Mutating a nanobody against a phage gp6-like head-tail connector protein

Target, a phage gp6-like head-tail connector protein from Planctomycetia: MGLEVVTPAAVEPISVEEAKAHARILTDADDALVGVLCKAARRHVEARCNRSLAVQTYELSLHDMPAHGWPWELPRPPLVSVESIVVRGPDGSLGAVDPSAYRVVLGTPGLVAPVGAWPSAARGPAAVTVRYVAGWTPEELPEDARVALLMLVAHWYDRREPVAAGSLSEVPLAVDAPLGGIDWRTRG

Starting nanobody: QVQLVESGGGSVQAGGSLRLSCAASGYTSSILEMGWFRQAPGKEREGVAALYVRVDFTYYADSVKGRFTVSLDNAKNTVYLQMNSLKPEDTALYYCAARRPSWFGTFSPGSIDYWGQGTQVTVSA

The two are predicted to dock like this:
Amino acid sequence: MGLEVVTPAAVEPISVEEAKAHARILTDADDALVGVLCKAARRHVEARCNRSLAVQTYELSLHDMPAHGWPWELPRPPLVSVESIVVRGPDGSLGAVDPSAYRVVLGTPGLVAPVGAWPSAARGPAAVTVRYVAGWTPEELPEDARVALLMLVAHWYDRREPVAAGSLSEVPLAVDAPLGGIDWRTRG
Amino acid sequence: QVQLVESGGGSVQAGGSLRLSCAASGYTSSILEMGWFRQAPGKEREGVAALYVRVDFTYYADSVKGRFTVSLDNAKNTVYLQMNSLKPEDTALYYCAARRPSWFGTFSPGSIDYWGQGTQVTVSA
């Protein structure tokens, strides 16, 4: 199983200006660094919480077709849309599943279920490939997530010594509280 | 920690009905999916019916579609299984099951975080 971002976020959930205001950064000289920190904070929270904090296109690769007739959930909710499901058949050919052959439940969780049965797939790497859009717009972003992002940027900015640019410090414990409401992490 | 307590099992004649209940307590806000498995003697535990707690989505094993209905009372954190038109082959130990979010979740025995104790359903010819 593999998850890849194929179209990255066009808009970060928090802006450089917003991050500077929160961290009380008065200079424009560090705007490029603050921008990098905003992106790093988003990616960090996305991985930690199994959420998509910005509208992004993902490609999920599966080793096998899910159990017959049962739904499966897509990582990094909220699900916005499913663009395609491509199956590698037993003969090795690739075929797109007709959208009418499955149901999609948007949001959190994002679900895909067959109307009848899933087509047969040859087991192995990328036996099934799902391309989908997931994430909140900046306007939709939960305030707890916004606070966590702002705190991370401020924290890392304060520790921006010449060596630190290549090694961001650990996440402060205070970030854990706001993230509890959006956390979609897997067990174990 | 989440606890699941089943009730409503028993014996019934073929064609009859039973309603199982599963009350969830503890940190139930972490639960994504709840449902029912059953295990007949000498067989593997199999999924019967399930629902997602946060969205309107239910599903059923082919063998029970049209006869069984799974539902949720959010106020009571209780999942029900209404079993109608019961057949002798429905005889099994029925388990309430619940799981938390996962990267790629399915409703299978290996993905279940919390199990109930099981309640026996016996359907006589």

The site combined target strands bearing L60, L62, V105 and L111 with loops that included W70 to E73 and W184 to R187. The nanobody met it through all three of its binding loops, CDR1, CDR2 and CDR3. Residues are numbered sequentially along each chain, not by an antibody scheme.

All structures and effects described here are a model's predictions, plausible but not verified by experiment. Each variant carried one mutation in the nanobody and was compared with the reference, the best design up to that point.

1. Y52D, in CDR2, was predicted to impair binding. The tyrosine had rested against target P109 and L111, and the variant could not be placed on the target with confidence. A short, charged aspartate was probably a poor substitute for a ring on this nonpolar patch.

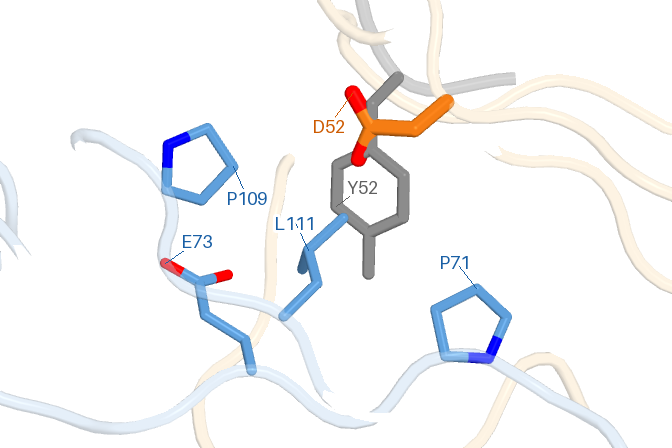
Y52D near target P71, E73, P109 and L111, with the old side chain gray, the new one orange and target residues blue. Only one of the repeated predictions is pictured each time, with dashes for its possible hydrogen bonds; only those that persist from model to model count as bonds in the text.

2. With S102G, in CDR3, computed binding went down. The serine had only grazed target N50, E73 and T186, yet no reliable binding mode emerged without it. Such light contacts explain little; glycine may have made the loop too flexible.

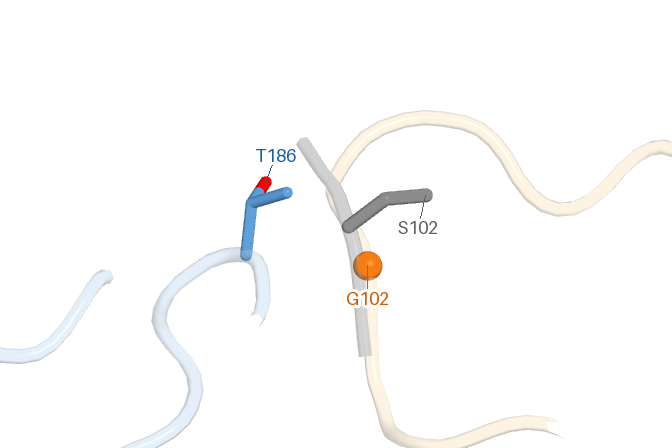
S102G beside target T186.

3. Predicted binding was essentially unchanged by R54Q, in CDR2. The arginine had lain against target W184, whereas glutamine only brushed W184 and T108. Meanwhile, the backbone of binder P101 gained hydrogen bonds to target T186, perhaps in compensation. The reference kept its arginine.

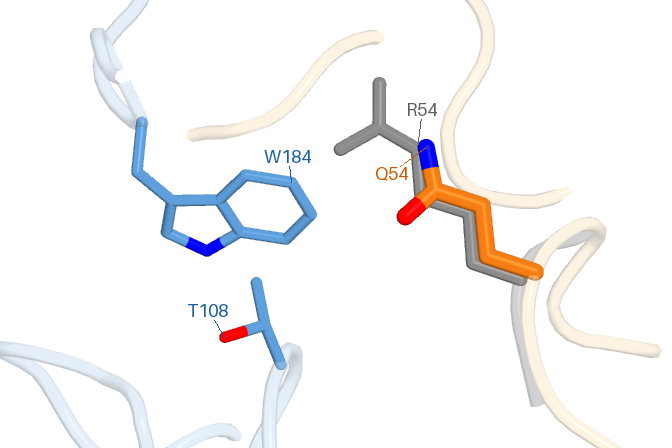
R54Q with target T108 and W184.

4. L32K, in CDR1, was predicted to diminish binding. Leucine had contacted target P109 and W184, and with lysine the complex became uncertain. A charged amine is costly to bury, which may have made it unsuitable beside these two rings.

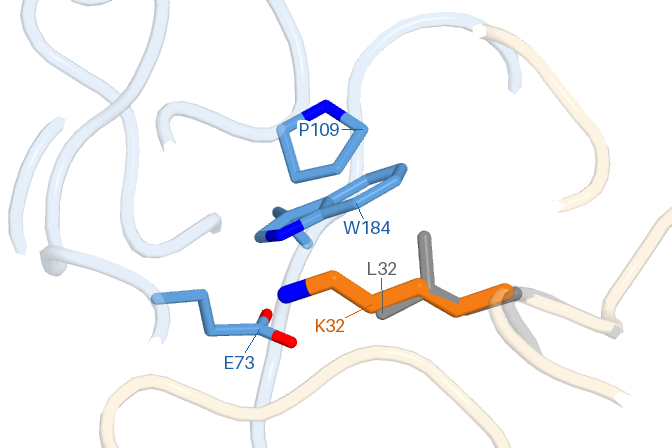
L32K near target E73, P109 and W184, with the variant laid onto the earlier design's pose.

5. Predicted affinity was lower for G105S, in CDR3. The glycine had sat at the edge of contact with target P71, W72 and E73, and the variant found no dependable placement. Possibly even a small side chain crowded this spot or restricted the backbone.

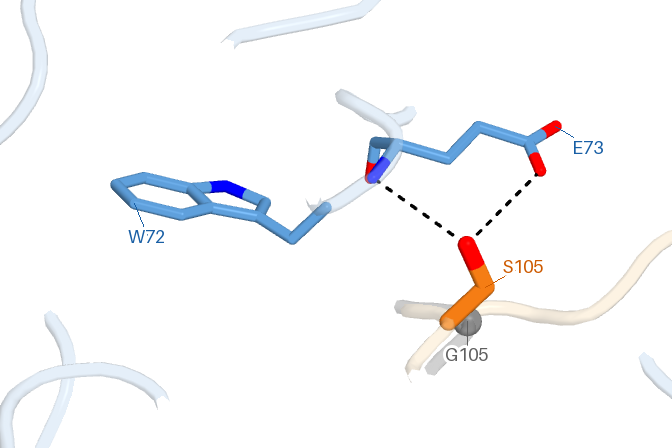
G105S beside target W72 and E73.

6. R100G, in CDR3, reduced predicted binding. Although it removed a positive charge close to the similarly charged target R187, it left the binding mode in doubt. The contacts do not account for this, but the arginine may have helped to shape its own loop.

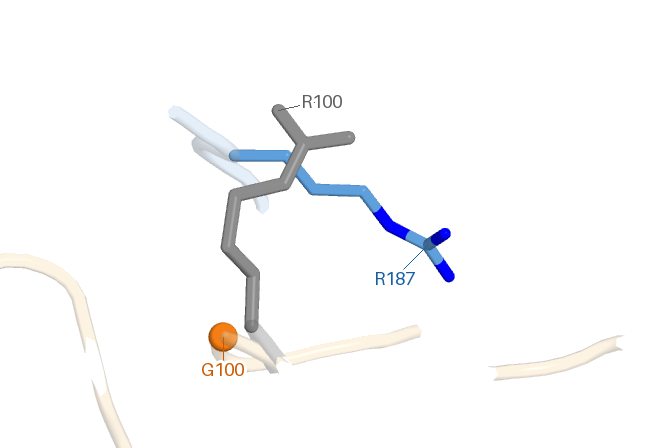
R100G beside target R187.

7. Computed binding went up sharply with E33V, in CDR1. The glutamate had made no consistent contact with the target, and valine only skimmed target E73. The likely benefit was the removal of a negative charge near that acidic residue. Binder Y52 also traded target P109 for E73, while binder Y59 gained contact with target A113 and a hydrogen bond to the backbone of target G69. This variant became the reference.

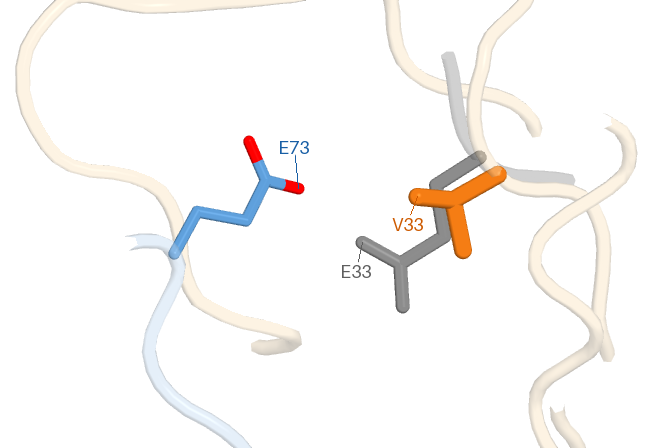
E33V beside target E73.

8. G105R was predicted to impair binding severely. In the new reference, the glycine formed a backbone-to-backbone hydrogen bond with target E73. Arginine lost this bond and brought its charge near target R187. Binder Y52 and F57 found some new contacts, but binder Y59 lost its hold on target G69 and P71. Bulk and charge repulsion probably both contributed.

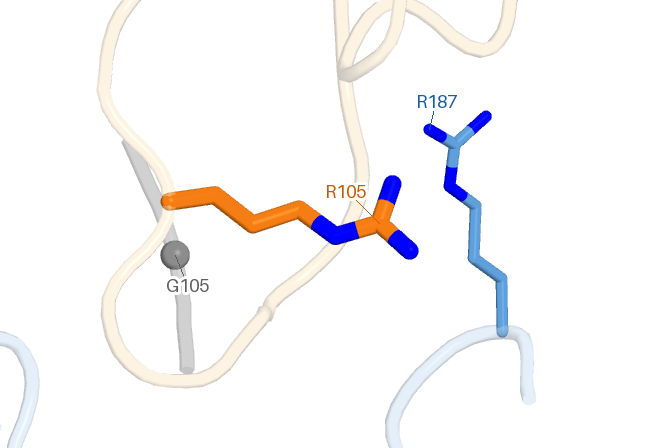
G105R near target R187, with the old binder laid onto the new pose.

9. Predicted affinity was also lower with G105P. Proline leaned against target W72, but the position's backbone bond to target E73 disappeared; proline has no amide hydrogen to donate. New hydrogen bonds from binder Y52 and S102 to E73 apparently did not compensate. Serine, arginine and proline together suggested that this position needed the small size or backbone freedom of glycine.

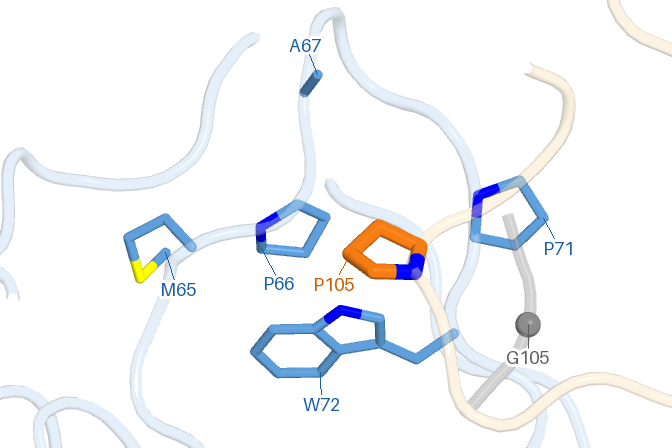
G105P among target M65, P66, A67, P71 and W72, with the old binder laid onto the new pose.

10. F104W, in CDR3, lowered computed binding. Phenylalanine had nestled among target M1, L60, L62 and W72, whereas tryptophan retained only L62 and W72. Binder Y59 also lost its contacts with target G69 and A113. The larger ring seemed to fit this hydrophobic pocket less well.

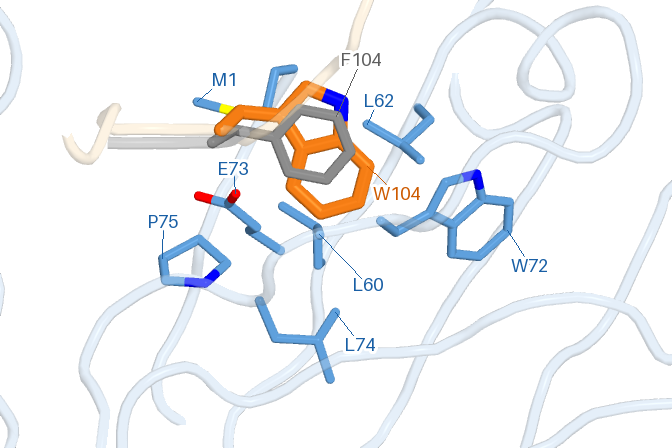
F104W among target M1, L60, L62, W72, E73, L74 and P75.

11. Predicted binding was reduced by S102D. The serine had lightly touched target N50, E73 and W184. Aspartate made a backbone hydrogen bond to E73 but also put a negative charge near it, and binder Y59 lost contacts with target G69, P71 and A113. Taken with S102G, this suggested a preference for a small, uncharged side chain.

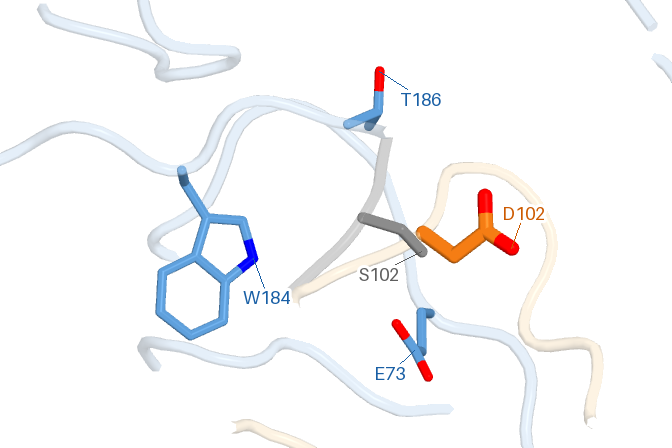
S102D with target E73, W184 and T186.

12. Y52T caused a large fall in predicted affinity. The tyrosine by now spanned target P71, E73 and L111, and with threonine the model settled on no trustworthy complex. Threonine was probably too short to bridge those residues.

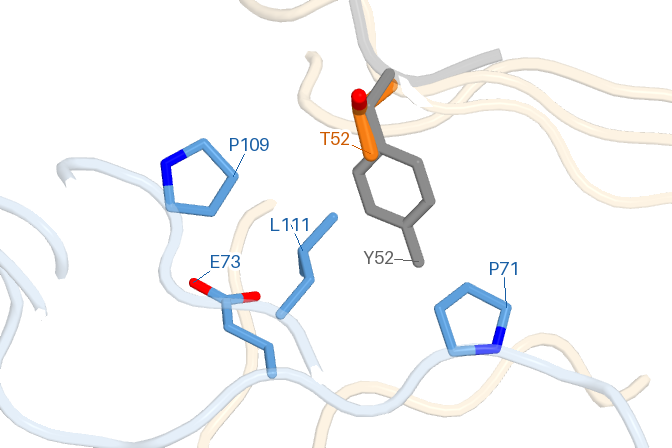
Y52T near target P71, E73, P109 and L111.

13. A50P, in CDR2, was predicted to boost binding. Like the alanine before it, proline lay against target W70. The gains appeared elsewhere: binder F57 reached target A113, framework residue A61 of the binder met W70, and binder W103 met target L60. Proline's rigid, nonpolar ring may have suited the tryptophan and steadied the neighboring binder residues. The mutation joined E33V in the reference.

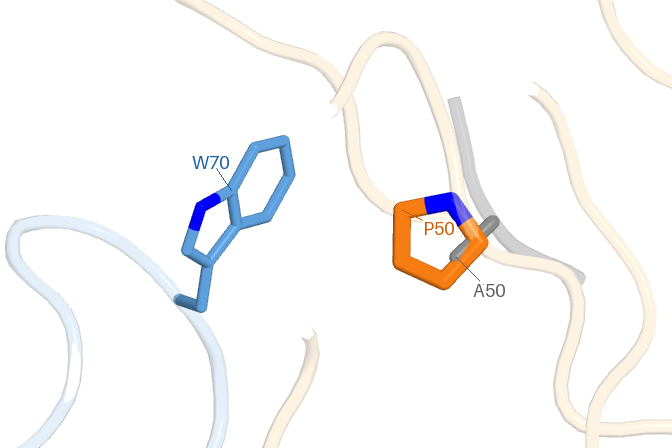
A50P beside target W70.

14. Predicted affinity was higher with L32H. Histidine kept the leucine's contact with target W184 but not with P109, and binder T106 and F107 lost hydrogen bonds to target P71 and W70, respectively. These losses leave the gain unexplained. A flat, largely neutral ring may simply have suited the tryptophan better than leucine or lysine did. This variant became the reference.

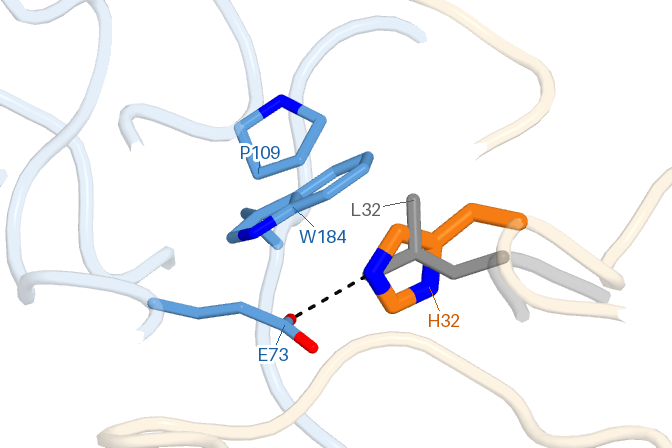
L32H near target E73, P109 and W184.

15. Y59M, in CDR2, left computed binding about level. Methionine preserved the tyrosine's contacts with target W70, P71 and A113, but gave up its contact with P114 and its hydrogen bonds to the target backbone at G69 and P114. New contacts, of binder T106 with target H68 and binder H32 with target E73, may have offset this. The reference retained tyrosine.

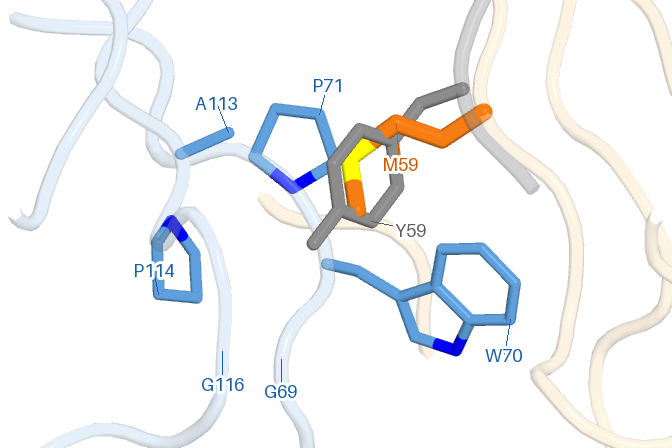
Y59M among target G69, W70, P71, A113, P114 and G116.

16. With Y52G, computed binding went down steeply. Glycine removed the side chain that had covered target P71, E73 and L111, and no convincing arrangement of the two proteins remained. As with aspartate and threonine, loss of the large ring was the likely cause.

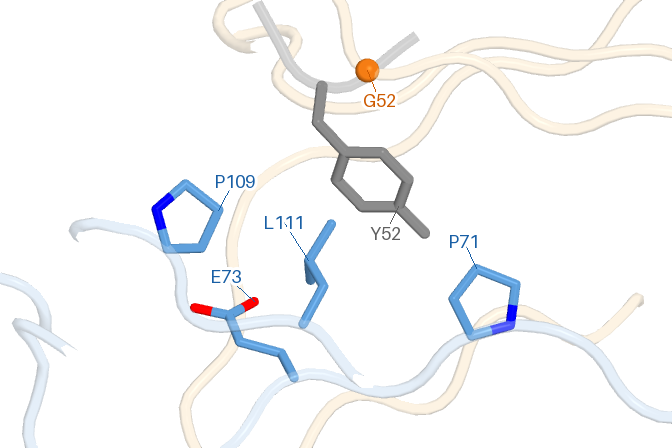
Y52G near target P71, E73, P109 and L111.

The best design was variant 14, which carried E33V, A50P and L32H. Its interface was modelled with confidence, and its predicted binding was far better than that of the starting nanobody.

Final nanobody: QVQLVESGGGSVQAGGSLRLSCAASGYTSSIHVMGWFRQAPGKEREGVAPLYVRVDFTYYADSVKGRFTVSLDNAKNTVYLQMNSLKPEDTALYYCAARRPSWFGTFSPGSIDYWGQGTQVTVSA

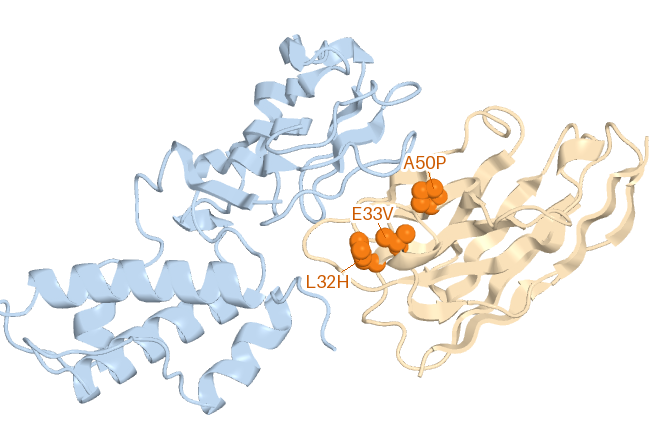
The whole final complex, with the target pale blue, the binder pale orange and the side chains that differ from the start as orange spheres.

For this target, the predictions favored broad nonpolar contact, much of it aromatic. In CDR2, binder Y52 covered target P71, E73 and L111, and binder F57 lay across target V105, L111 and A113. Binder position 59 accepted either tyrosine or methionine against target W70 and P71, and position 50 did better with proline than alanine. In CDR3, binder W103 and F104 occupied the hydrophobic surface around target M1 and L60. Beside target W184, histidine was preferred at binder position 32, while position 54 tolerated arginine or glutamine.

Around target E73, the predictions favored an uncharged valine at binder position 33, serine at 102 and glycine at 105. That glycine made a backbone hydrogen bond to E73, and binder R99 supplied a salt bridge. They disfavored acidic side chains at binder positions 33 and 102, lysine at 32, small residues at 52, a larger ring at 104, glycine at 100 or 102, and every replacement tried for G105.